The binder, an 80-residue minibinder, covers a surface of ferredoxin made of two helices, a glycine-rich loop and a short strand. One helix offers alanines and leucines, while the other helix and the strand present a tryptophan and several positive charges.

Target sequence: MNEDAAADPATADPETIEQAERALALLGGFAPRRHIFLCVDPEQDKCCPREKGRESWAYLKRRLGELGLGGHVGVLRSKAGCLRVCLAGPVAVVYPEGVWYHSCSPAVLERIIVEHLGQGRPVEDYRLTPPSPLTPPSPLTPRSSTGSR

Starting binder: GLSYEERLEARLQELVRVFNQLRDRAREARAAGKKVSKSDLAEIAGAQVVLETQDEDYDLDPDQIEKTKAELEELYRKLQ

Computed backbone of the complex, before any changes:
Amino acid sequence: MNEDAAADPATADPETIEQAERALALLGGFAPRRHIFLCVDPEQDKCCPREKGRESWAYLKRRLGELGLGGHVGVLRSKAGCLRVCLAGPVAVVYPEGVWYHSCSPAVLERIIVEHLGQGRPVEDYRLTPPSPLTPPSPLTPRSSTGSR
Amino acid sequence: GLSYEERLEARLQELVRVFNQLRDRAREARAAGKKVSKSDLAEIAGAQVVLETQDEDYDLDPDQIEKTKAELEELYRKLQ
């Protein structure tokens, strides 16, 4: 008897899936009102020095807890290692509105927490907005066609 | 008075106490031959996962602790 009848690929079994569903329900993950993702990488300086990211994350965590927004209000928070916007950090995005923020220091986060996460009003002063579609982006600097091959 | 962190820790310790009582009651019921539904066992296991995986970045906040505690206390009463 050979072993080619062994278990199928690594799809989680139904019992483990239900346990994950129960855990997610306790965390409020099935019906969030809002979810903030903050660009924080503990190992690398990306959109900002990592100490600034850590400071902002700690502030966000504490203030959401102090204000009770994570419970019945349903505000979730997550670290994102990189949100691909490697400038003007800390960078955050809030769903479901899809609003992106720059310069998310503790002071900026306080406004985001109270006004947007708590009251549903985006903080326009720190919002990243789409560039004009009639102003084409500068072309990327091409690899020189005259220098290297 | 107590700091935010001290109040949070006290709430968490109470939640752990409630969880442990619930787990013990469910174990006793099963050892006695009583039927504990798969859904109730999954709720206990899901709470265990959340409690065991907390860390500095992702601990429960106070409202999540109180909501979770209330849900576990209700299940505890159901299993009487």
């Amino acid at each position: 008897m050979n072993e080619d009848a062994a278990a199928d690929p690594a799809t989680a079994d139904p019992e483990t899936i239900e346990q994950a569903e129960r855990a997610l329900a306790l965390l409020g993950g099935f019906a969030p009102r809002r979810h903030i993702f903050l660009c924080v990488d503990p190992e690398q300086d990306k959109c900002c020095p990592r100490e600034k990211g850590r400071e902002s994350w700690a502030y966000l965590k504490r203030r959401l807890g102090e204000l009770g927004l994570g419970g019945h209000v349903g505000v979730l928070r997550s670290k994102a290692g990189c949100l691909r916007v490697c400038l003007a950090g800390p960078v955050a995005v809030v769903y479901p509105e899809g609003v992106w923020y720059h310069s998310c220091s503790p002071a900026v986060l306080e406004r985001i927490i109270v006004e947007h996460l708590g009251q549903g009003r985006p903080v326009e002063d720190y919002r990243l907005t789409p560039p004009s579609p009639l102003t084409p982006p500068s072309p990327l600097t091409p690899r020189s066609s005259t220098g290297s091959r | 008075g107590l700091s935010y962190e001290e109040r949070l820790e006290a709430r968490l310790q109470e939640l752990v106490r409630v969880f442990n009582q619930l787990r013990d009651r469910a174990r006793e019921a099963r050892a006695a031959g009583k039927k504990v539904s798969k859904s109730d066992l999954a709720e206990i296991a899901g709470a265990q996962v959340v409690l065991e995986t907390q860390d500095e970045d992702y601990d429960l906040d106070p409202d999540q602790i109180e909501k979770t505690k209330a849900e576990l206390e209700e299940l505890y009463r159901k299993l009487q």

All structures and binding outcomes here are computed, not measured, and may be mistaken. Each variant makes replacements in the running best, initially the starting binder, and is compared with it.

## Variant 1: Ser39Met

Binder Ser39, in helix 2, hydrogen-bonds to target Arg22. What happens with methionine here?

Result: Ser39Met underperforms in silico. No reliable binding arrangement emerges, perhaps because this charged patch suits a small polar side chain.

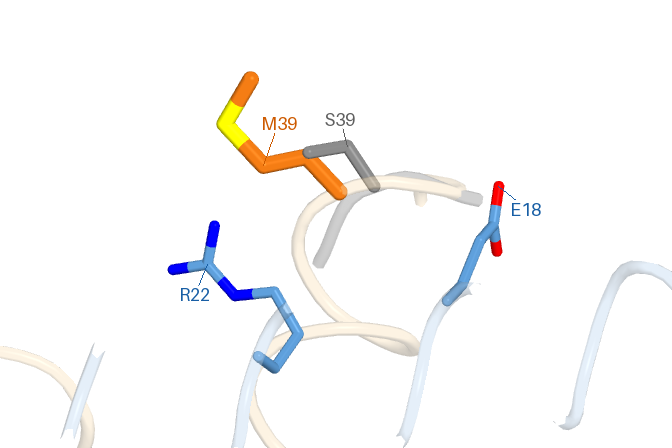
Ser39Met near target Glu18 and Arg22, with the old side chain gray, the new one orange and target residues blue. Here and below, any dashes link polar atoms that lie close in one sampled model; the text goes by what most predictions agree on, which may be fewer bonds.

## Variant 2: Gln64Arg and Lys67Leu

In binder helix 3, Gln64 hydrogen-bonds to the backbone of target Leu27, while Lys67 has no consistent partner. How do arginine and leucine fare?

Result: The pair underperforms badly in silico. The binder's placement is uncertain, and either replacement could be responsible.

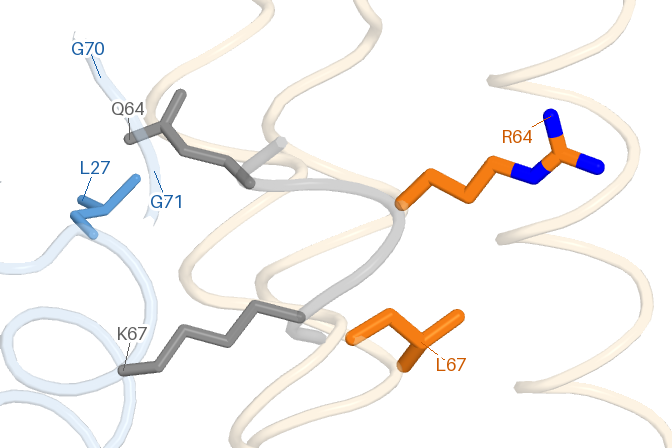
Gln64Arg and Lys67Leu, overlaid on the earlier pose, near target Leu27, Gly70 and Gly71.

## Variant 3: Gln64Arg

What if only binder Gln64, the partner of target Leu27, changes?

Result: Gln64Arg alone underperforms by a wide margin in silico. No dependable complex is predicted; the long, charged arginine may fit poorly here.

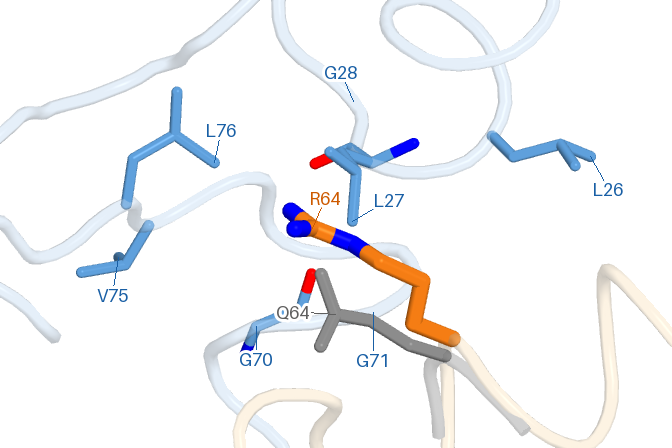
Gln64Arg, overlaid on the earlier pose, near target Leu26, Leu27, Gly70 and Gly71.

## Variant 4: Gly46Ala

Gly46, in binder helix 2, grazes target Gln19, Arg22, Ala23 and Leu26. What does an added methyl group do?

Result: In silico, Gly46Ala greatly underperforms. The binder finds no clear position, suggesting that the helices approach too closely to admit a side chain.

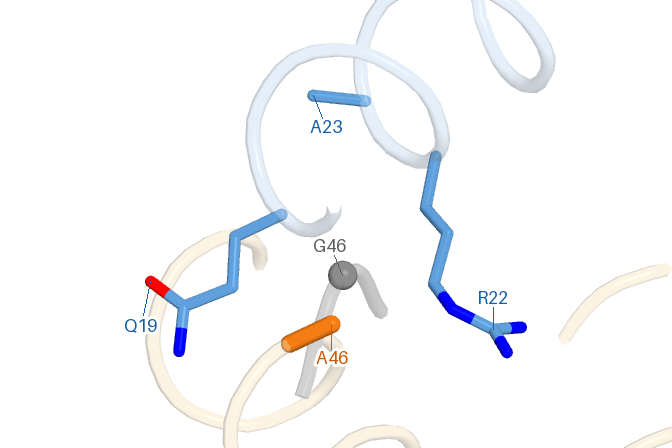
Gly46Ala near target Gln19, Arg22 and Ala23.

## Variant 5: Ala42Ser

Ala42, in binder helix 2, rests against target Glu18. Does a hydroxyl suit this spot?

Result: The variant underperforms in silico. Its contacts are uncertain, but partly burying a hydroxyl may cost more than it returns.

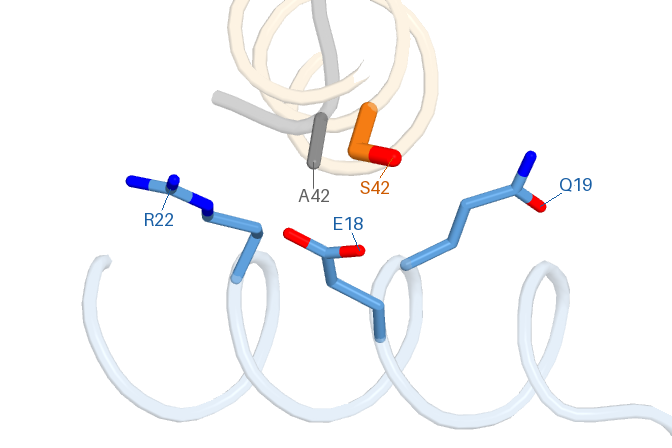
Ala42Ser near target Glu18, Gln19 and Arg22.

## Variant 6: Asp57Met

Binder loop residue Asp57 lies against target Trp57 and Lys79, hydrogen-bonding to the first and forming a salt bridge with the second, while its backbone bonds to target Arg77. How does methionine compare?

Result: Asp57Met underperforms heavily in silico. It cannot be placed reliably, probably because methionine supplies neither the charge nor the side-chain hydrogen bond.

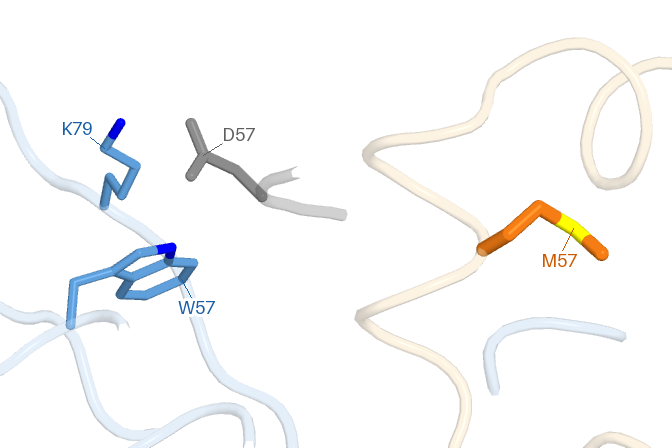
Asp57Met, overlaid on the earlier pose, near target Trp57 and Lys79.

## Variant 7: Gly46Ala and Gln64Arg

Binder Gly46 skims the target helix around Ala23, and binder Gln64 bonds to target Leu27. What happens when both are replaced?

Result: The combination underperforms severely in silico. With no settled arrangement, neither replacement appears to compensate for the other.

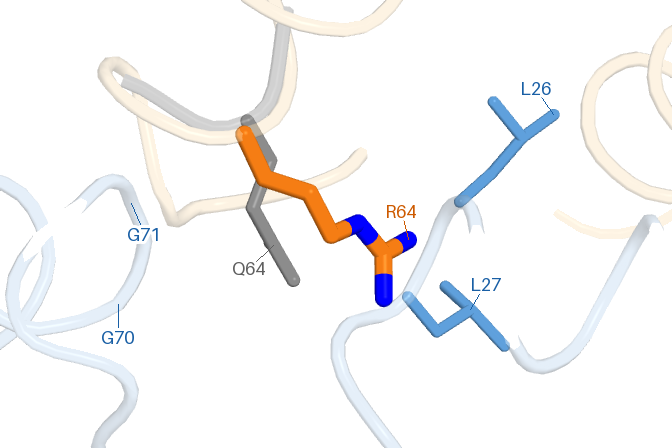
Gln64Arg, overlaid on the earlier pose, beside target Leu26, Leu27, Gly70 and Gly71.

## Variant 8: Thr68Ser

Thr68, in binder helix 3, leans on target Leu26. What comes of keeping its hydroxyl and removing its methyl?

Result: Thr68Ser greatly underperforms in silico. The predicted complex is unreliable, suggesting that nonpolar contact with this leucine matters.

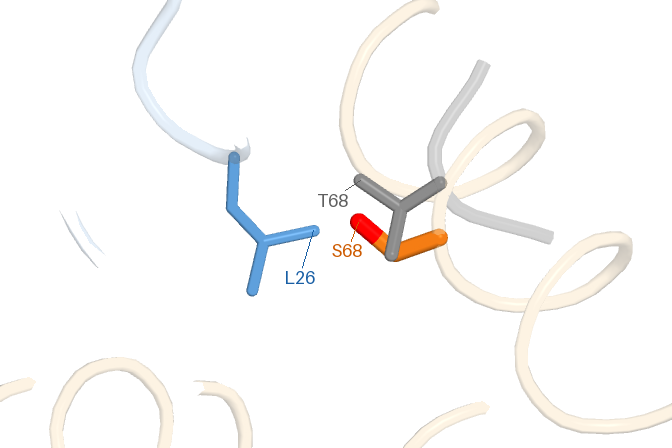
Thr68Ser beside target Leu26.

## Variant 9: Asp61Asn and Lys67Gln

Binder loop residue Asp61 touches target Gly70 and hydrogen-bonds to its backbone; binder Lys67 has no lasting contact. How do two neutral amides fare?

Result: They underperform by a large margin in silico. No trustworthy contacts are available to show which lost charge, if either, matters.

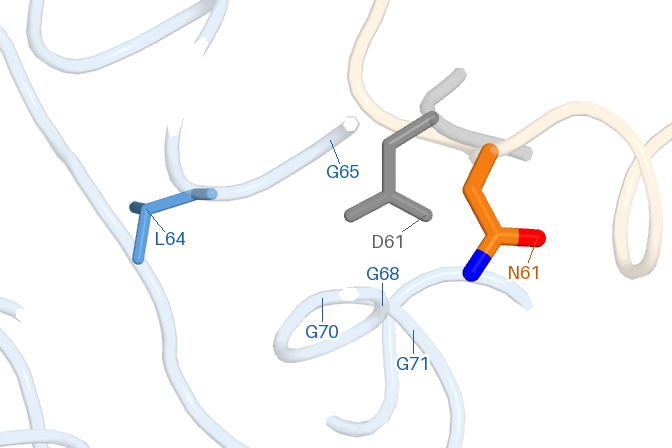
Asp61Asn near target Gly65, Gly68 and Gly70.

## Variant 10: Asp61Ser and Asp63Ser

Binder Asp61 bonds to target Gly70, while Asp63, in binder helix 3, brushes target Gly68, Gly71 and His72. What if both become serine?

Result: In silico, this variant underperforms badly. Its placement is unresolved. Both variants replacing Asp61 fare poorly, hinting that it matters, though neither isolates it.

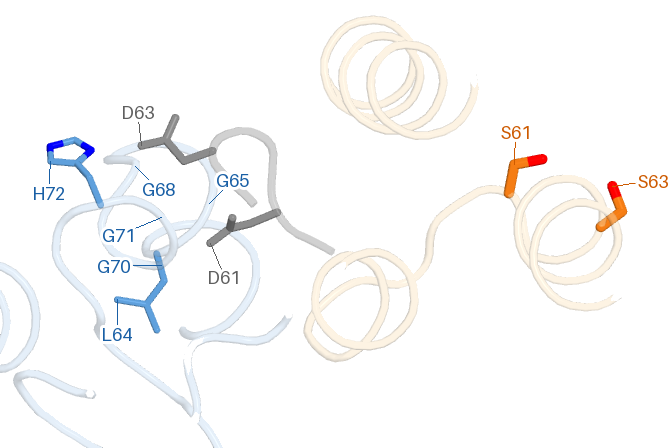
Asp61Ser and Asp63Ser, overlaid on the earlier pose, near target Gly68, Gly70 and His72.

## Variant 11: Glu43Phe and Asp63Ala

Glu43, in binder helix 2, only just reaches target Arg22, and binder Asp63 skims the target's glycine-rich loop. What do nonpolar replacements do?

Result: The pair outperforms by a wide margin in silico and becomes the running best. Binder Phe43 lies against target Arg22 and Leu26, and binder Ala63 meets target Gly68. Added nonpolar contact probably helps, although neither replacement can take sole credit.

The gain comes even though binder Asp61 stops resting on target Gly70, binder Gln64 loses its bond to target Leu27, and binder Asp57 nears the like charge of target Asp41.

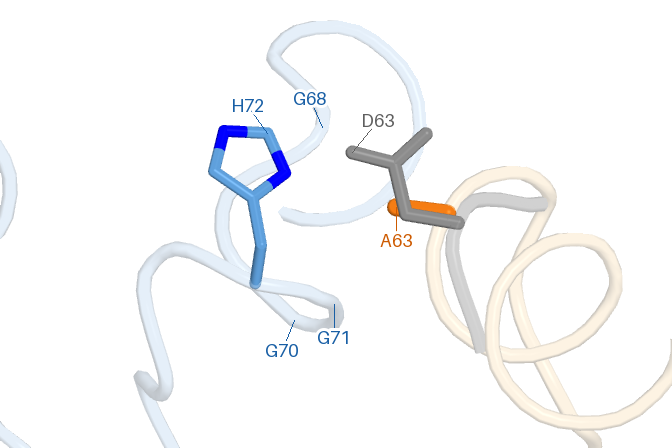
Asp63Ala near target Gly68, Gly70, Gly71 and His72.

## Variant 12: Lys38Ser and Ser39Lys

In binder helix 2, Lys38 has no regular partner, and Ser39 now hydrogen-bonds to target Glu18. What follows from swapping them?

Result: The swap underperforms heavily in silico. No clear binding mode emerges. As with methionine, a long side chain at 39 may fit poorly, though Lys38Ser could contribute.

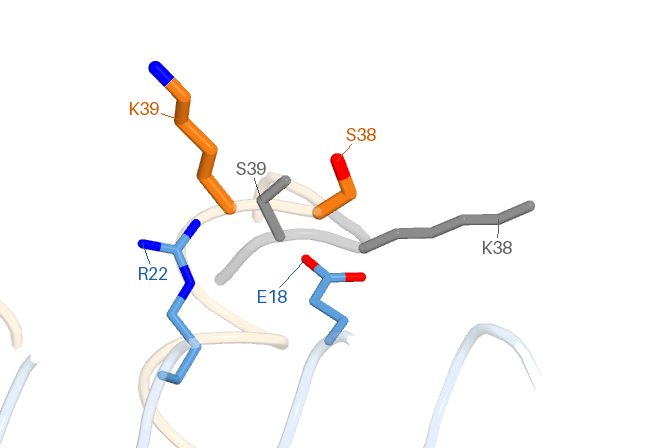
Ser39Lys and Lys38Ser near target Glu18 and Arg22.

## Variant 13: Ala63Asp and Gln64Arg

Binder Ala63 and Gln64 now sit against target Gly68 and Gly70, respectively. How does a pair of opposite charges compare?

Result: It underperforms in silico. Binder Asp63 touches target Gly71 and hydrogen-bonds to His72; binder Arg64 touches target Leu27 and Gly71, bonding to the latter's backbone. The cost of stripping water from two charges may outweigh these bonds.

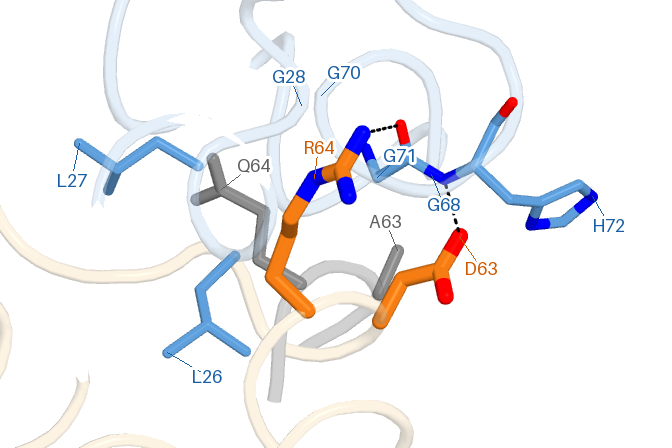
Gln64Arg and Ala63Asp near target Leu27, Gly71 and His72.

## Variant 14: Thr68Ile

Binder Thr68 still contacts target Leu26. What happens with isoleucine, also branched but larger and without a hydroxyl?

Result: Thr68Ile outperforms in silico and joins the running best. Binder Ile68 keeps the leucine contact, and binder Lys67 gains a hydrogen bond to that leucine's backbone. Together with the serine outcome, this suggests that position 68 rewards nonpolar bulk.

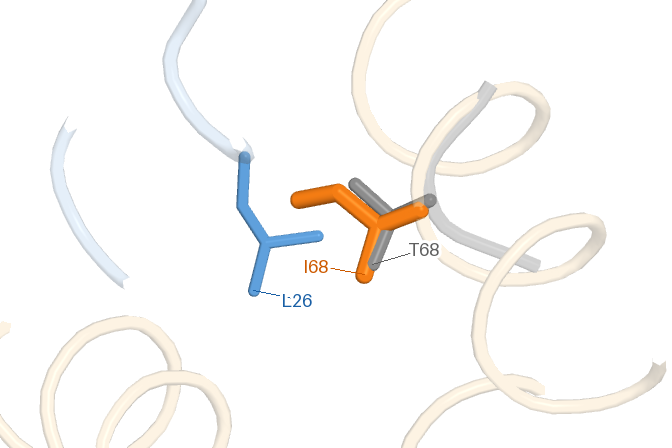
Thr68Ile beside target Leu26.

## Variant 15: Glu5Asp and Glu71Trp

Glu5, in binder helix 1, forms a salt bridge with target Arg62; Glu71, in binder helix 3, touches target Leu26. How do a shorter acid and a large aromatic fare?

Result: Together they underperform in silico. The salt bridge survives, binder Trp71 covers target Ala25 and Leu26, and binder Val50 also reaches that leucine. However, binder Lys67 loses its bonds to the backbone of target Ala25 and Leu26 and its contact with Gly71, possibly displaced by the tryptophan.

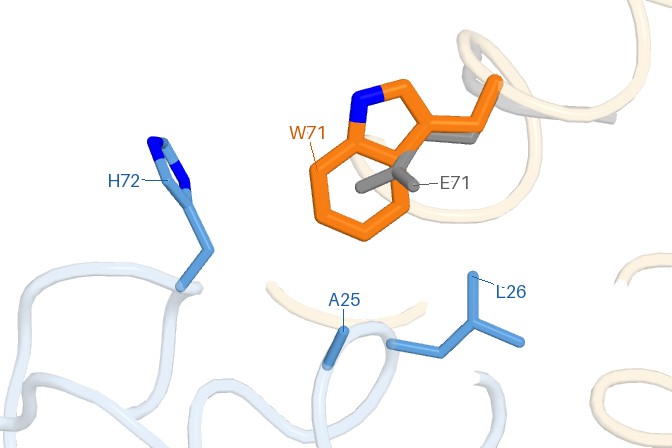
Glu71Trp near target Ala25, Leu26 and His72.

## Variant 16: Tyr58Glu and Leu60Glu

Binder loop residue Tyr58 nestles against target Trp57 and Ser78 and hydrogen-bonds to the Lys79 backbone; binder Leu60 grazes target Leu27. Do glutamates suit this region?

Result: In silico, they underperform severely. The binder's position is uncertain. Nearby positive charges may not repay the lost aromatic contact, though either replacement could be responsible.

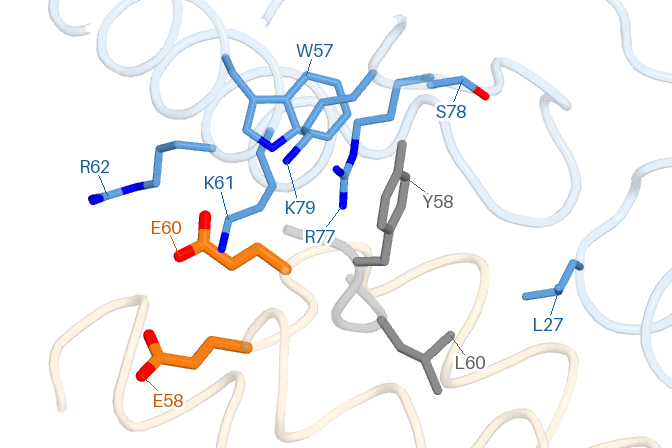
Tyr58Glu and Leu60Glu, overlaid on the earlier pose, near target Leu27, Trp57, Ser78 and Lys79.

## Variant 17: Ala63Arg

Binder Ala63 rests on target Gly68. What does arginine do here?

Result: Ala63Arg greatly underperforms in silico. It reaches target Gly68, His72 and Val73, and some contacts appear elsewhere, but binder Tyr4, Pro62 and Lys67 lose interactions with target Arg62, Gly65 and Ala25, respectively. Its bulk may shift the binder.

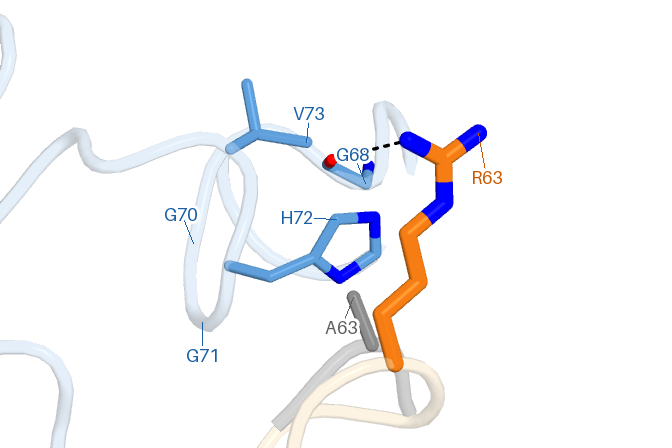
Ala63Arg near target Gly68, His72 and Val73.

## Variant 18: Gln64Asn

Binder Gln64 lies against target Gly70. What if its side chain is one carbon shorter?

Result: The shorter amide underperforms in silico. Binder Asn64 touches target Gly71 and hydrogen-bonds to target His72 and the Leu26 backbone, and binder Asp61 gains loop contacts. Yet binder Ala63 leaves target Gly68, and binder Lys67 loses both bonds to the target backbone, plausibly a poor trade.

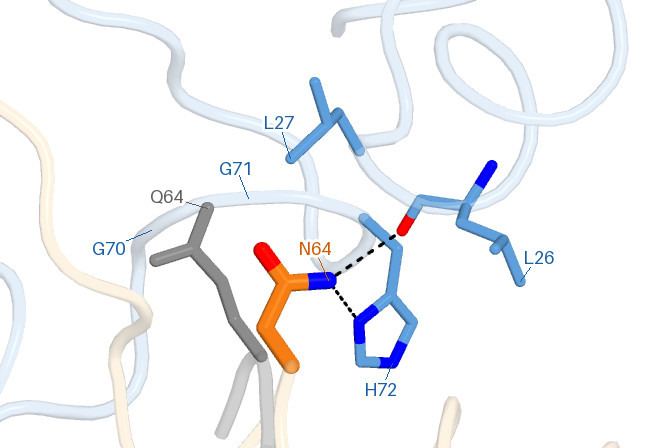
Gln64Asn near target Leu26, Gly71 and His72.

## Variant 19: Ala42Gly

Binder Ala42 contacts target Glu18. What follows from removing its methyl?

Result: Ala42Gly underperforms in silico. Glycine only brushes target Glu18 and Arg22. Binder Ser39 switches its bond to that arginine, binder Phe43 loses contact with it, and binder Lys67 releases target Ala25. Although binder Val49 and Val50 gain contacts, the methyl probably helps seat helix 2.

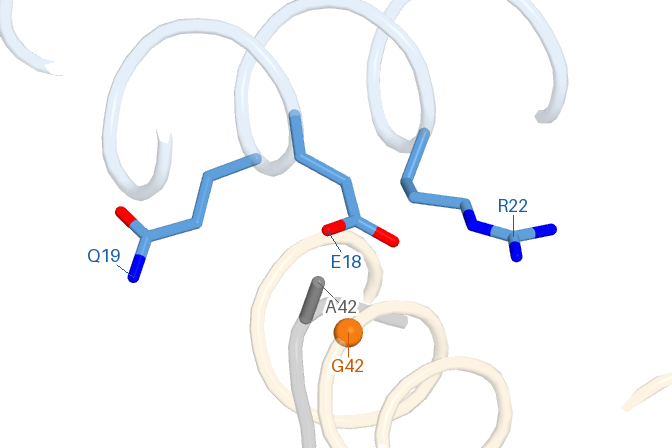
Ala42Gly near target Glu18, Gln19 and Arg22.

## What this target wants

Variant 14 is the overall best. Carrying Glu43Phe, Asp63Ala and Thr68Ile, it far outperforms the starting binder in silico, with a confidently predicted interface.

Final binder: GLSYEERLEARLQELVRVFNQLRDRAREARAAGKKVSKSDLAFIAGAQVVLETQDEDYDLDPAQIEKIKAELEELYRKLQ

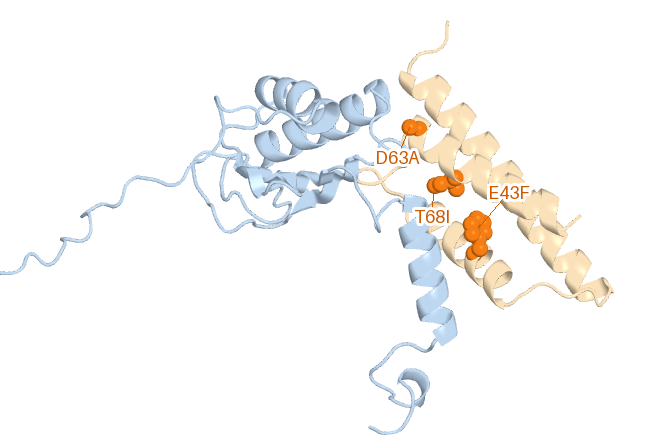
The final complex, with the target pale blue, the binder pale orange and side chains that differ from the start as orange spheres.

The predictions favor nonpolar cover for target Leu26: isoleucine at binder position 68, and phenylalanine at 43, the latter tested only alongside Ala63. Where the chains approach closely, they favor small binder residues: Ser39, Ala42, Gly46 and Ala63.

In the binder loop, they favor keeping acidic Asp57 and aromatic Tyr58 against target Trp57 and Lys79, and probably binder Asp61 as well. Binder Asp59, never replaced, adds salt bridges to target Lys61 and Arg77. In binder helix 3, they favor glutamine at 64 over arginine or asparagine, with Lys67 free to reach the backbone of target Ala25 and Leu26.

The predictions argue against long side chains at binder positions 39 and 63, even a methyl at 46, and serine at 42 or 68. They also caution against new contacts that displace existing ones.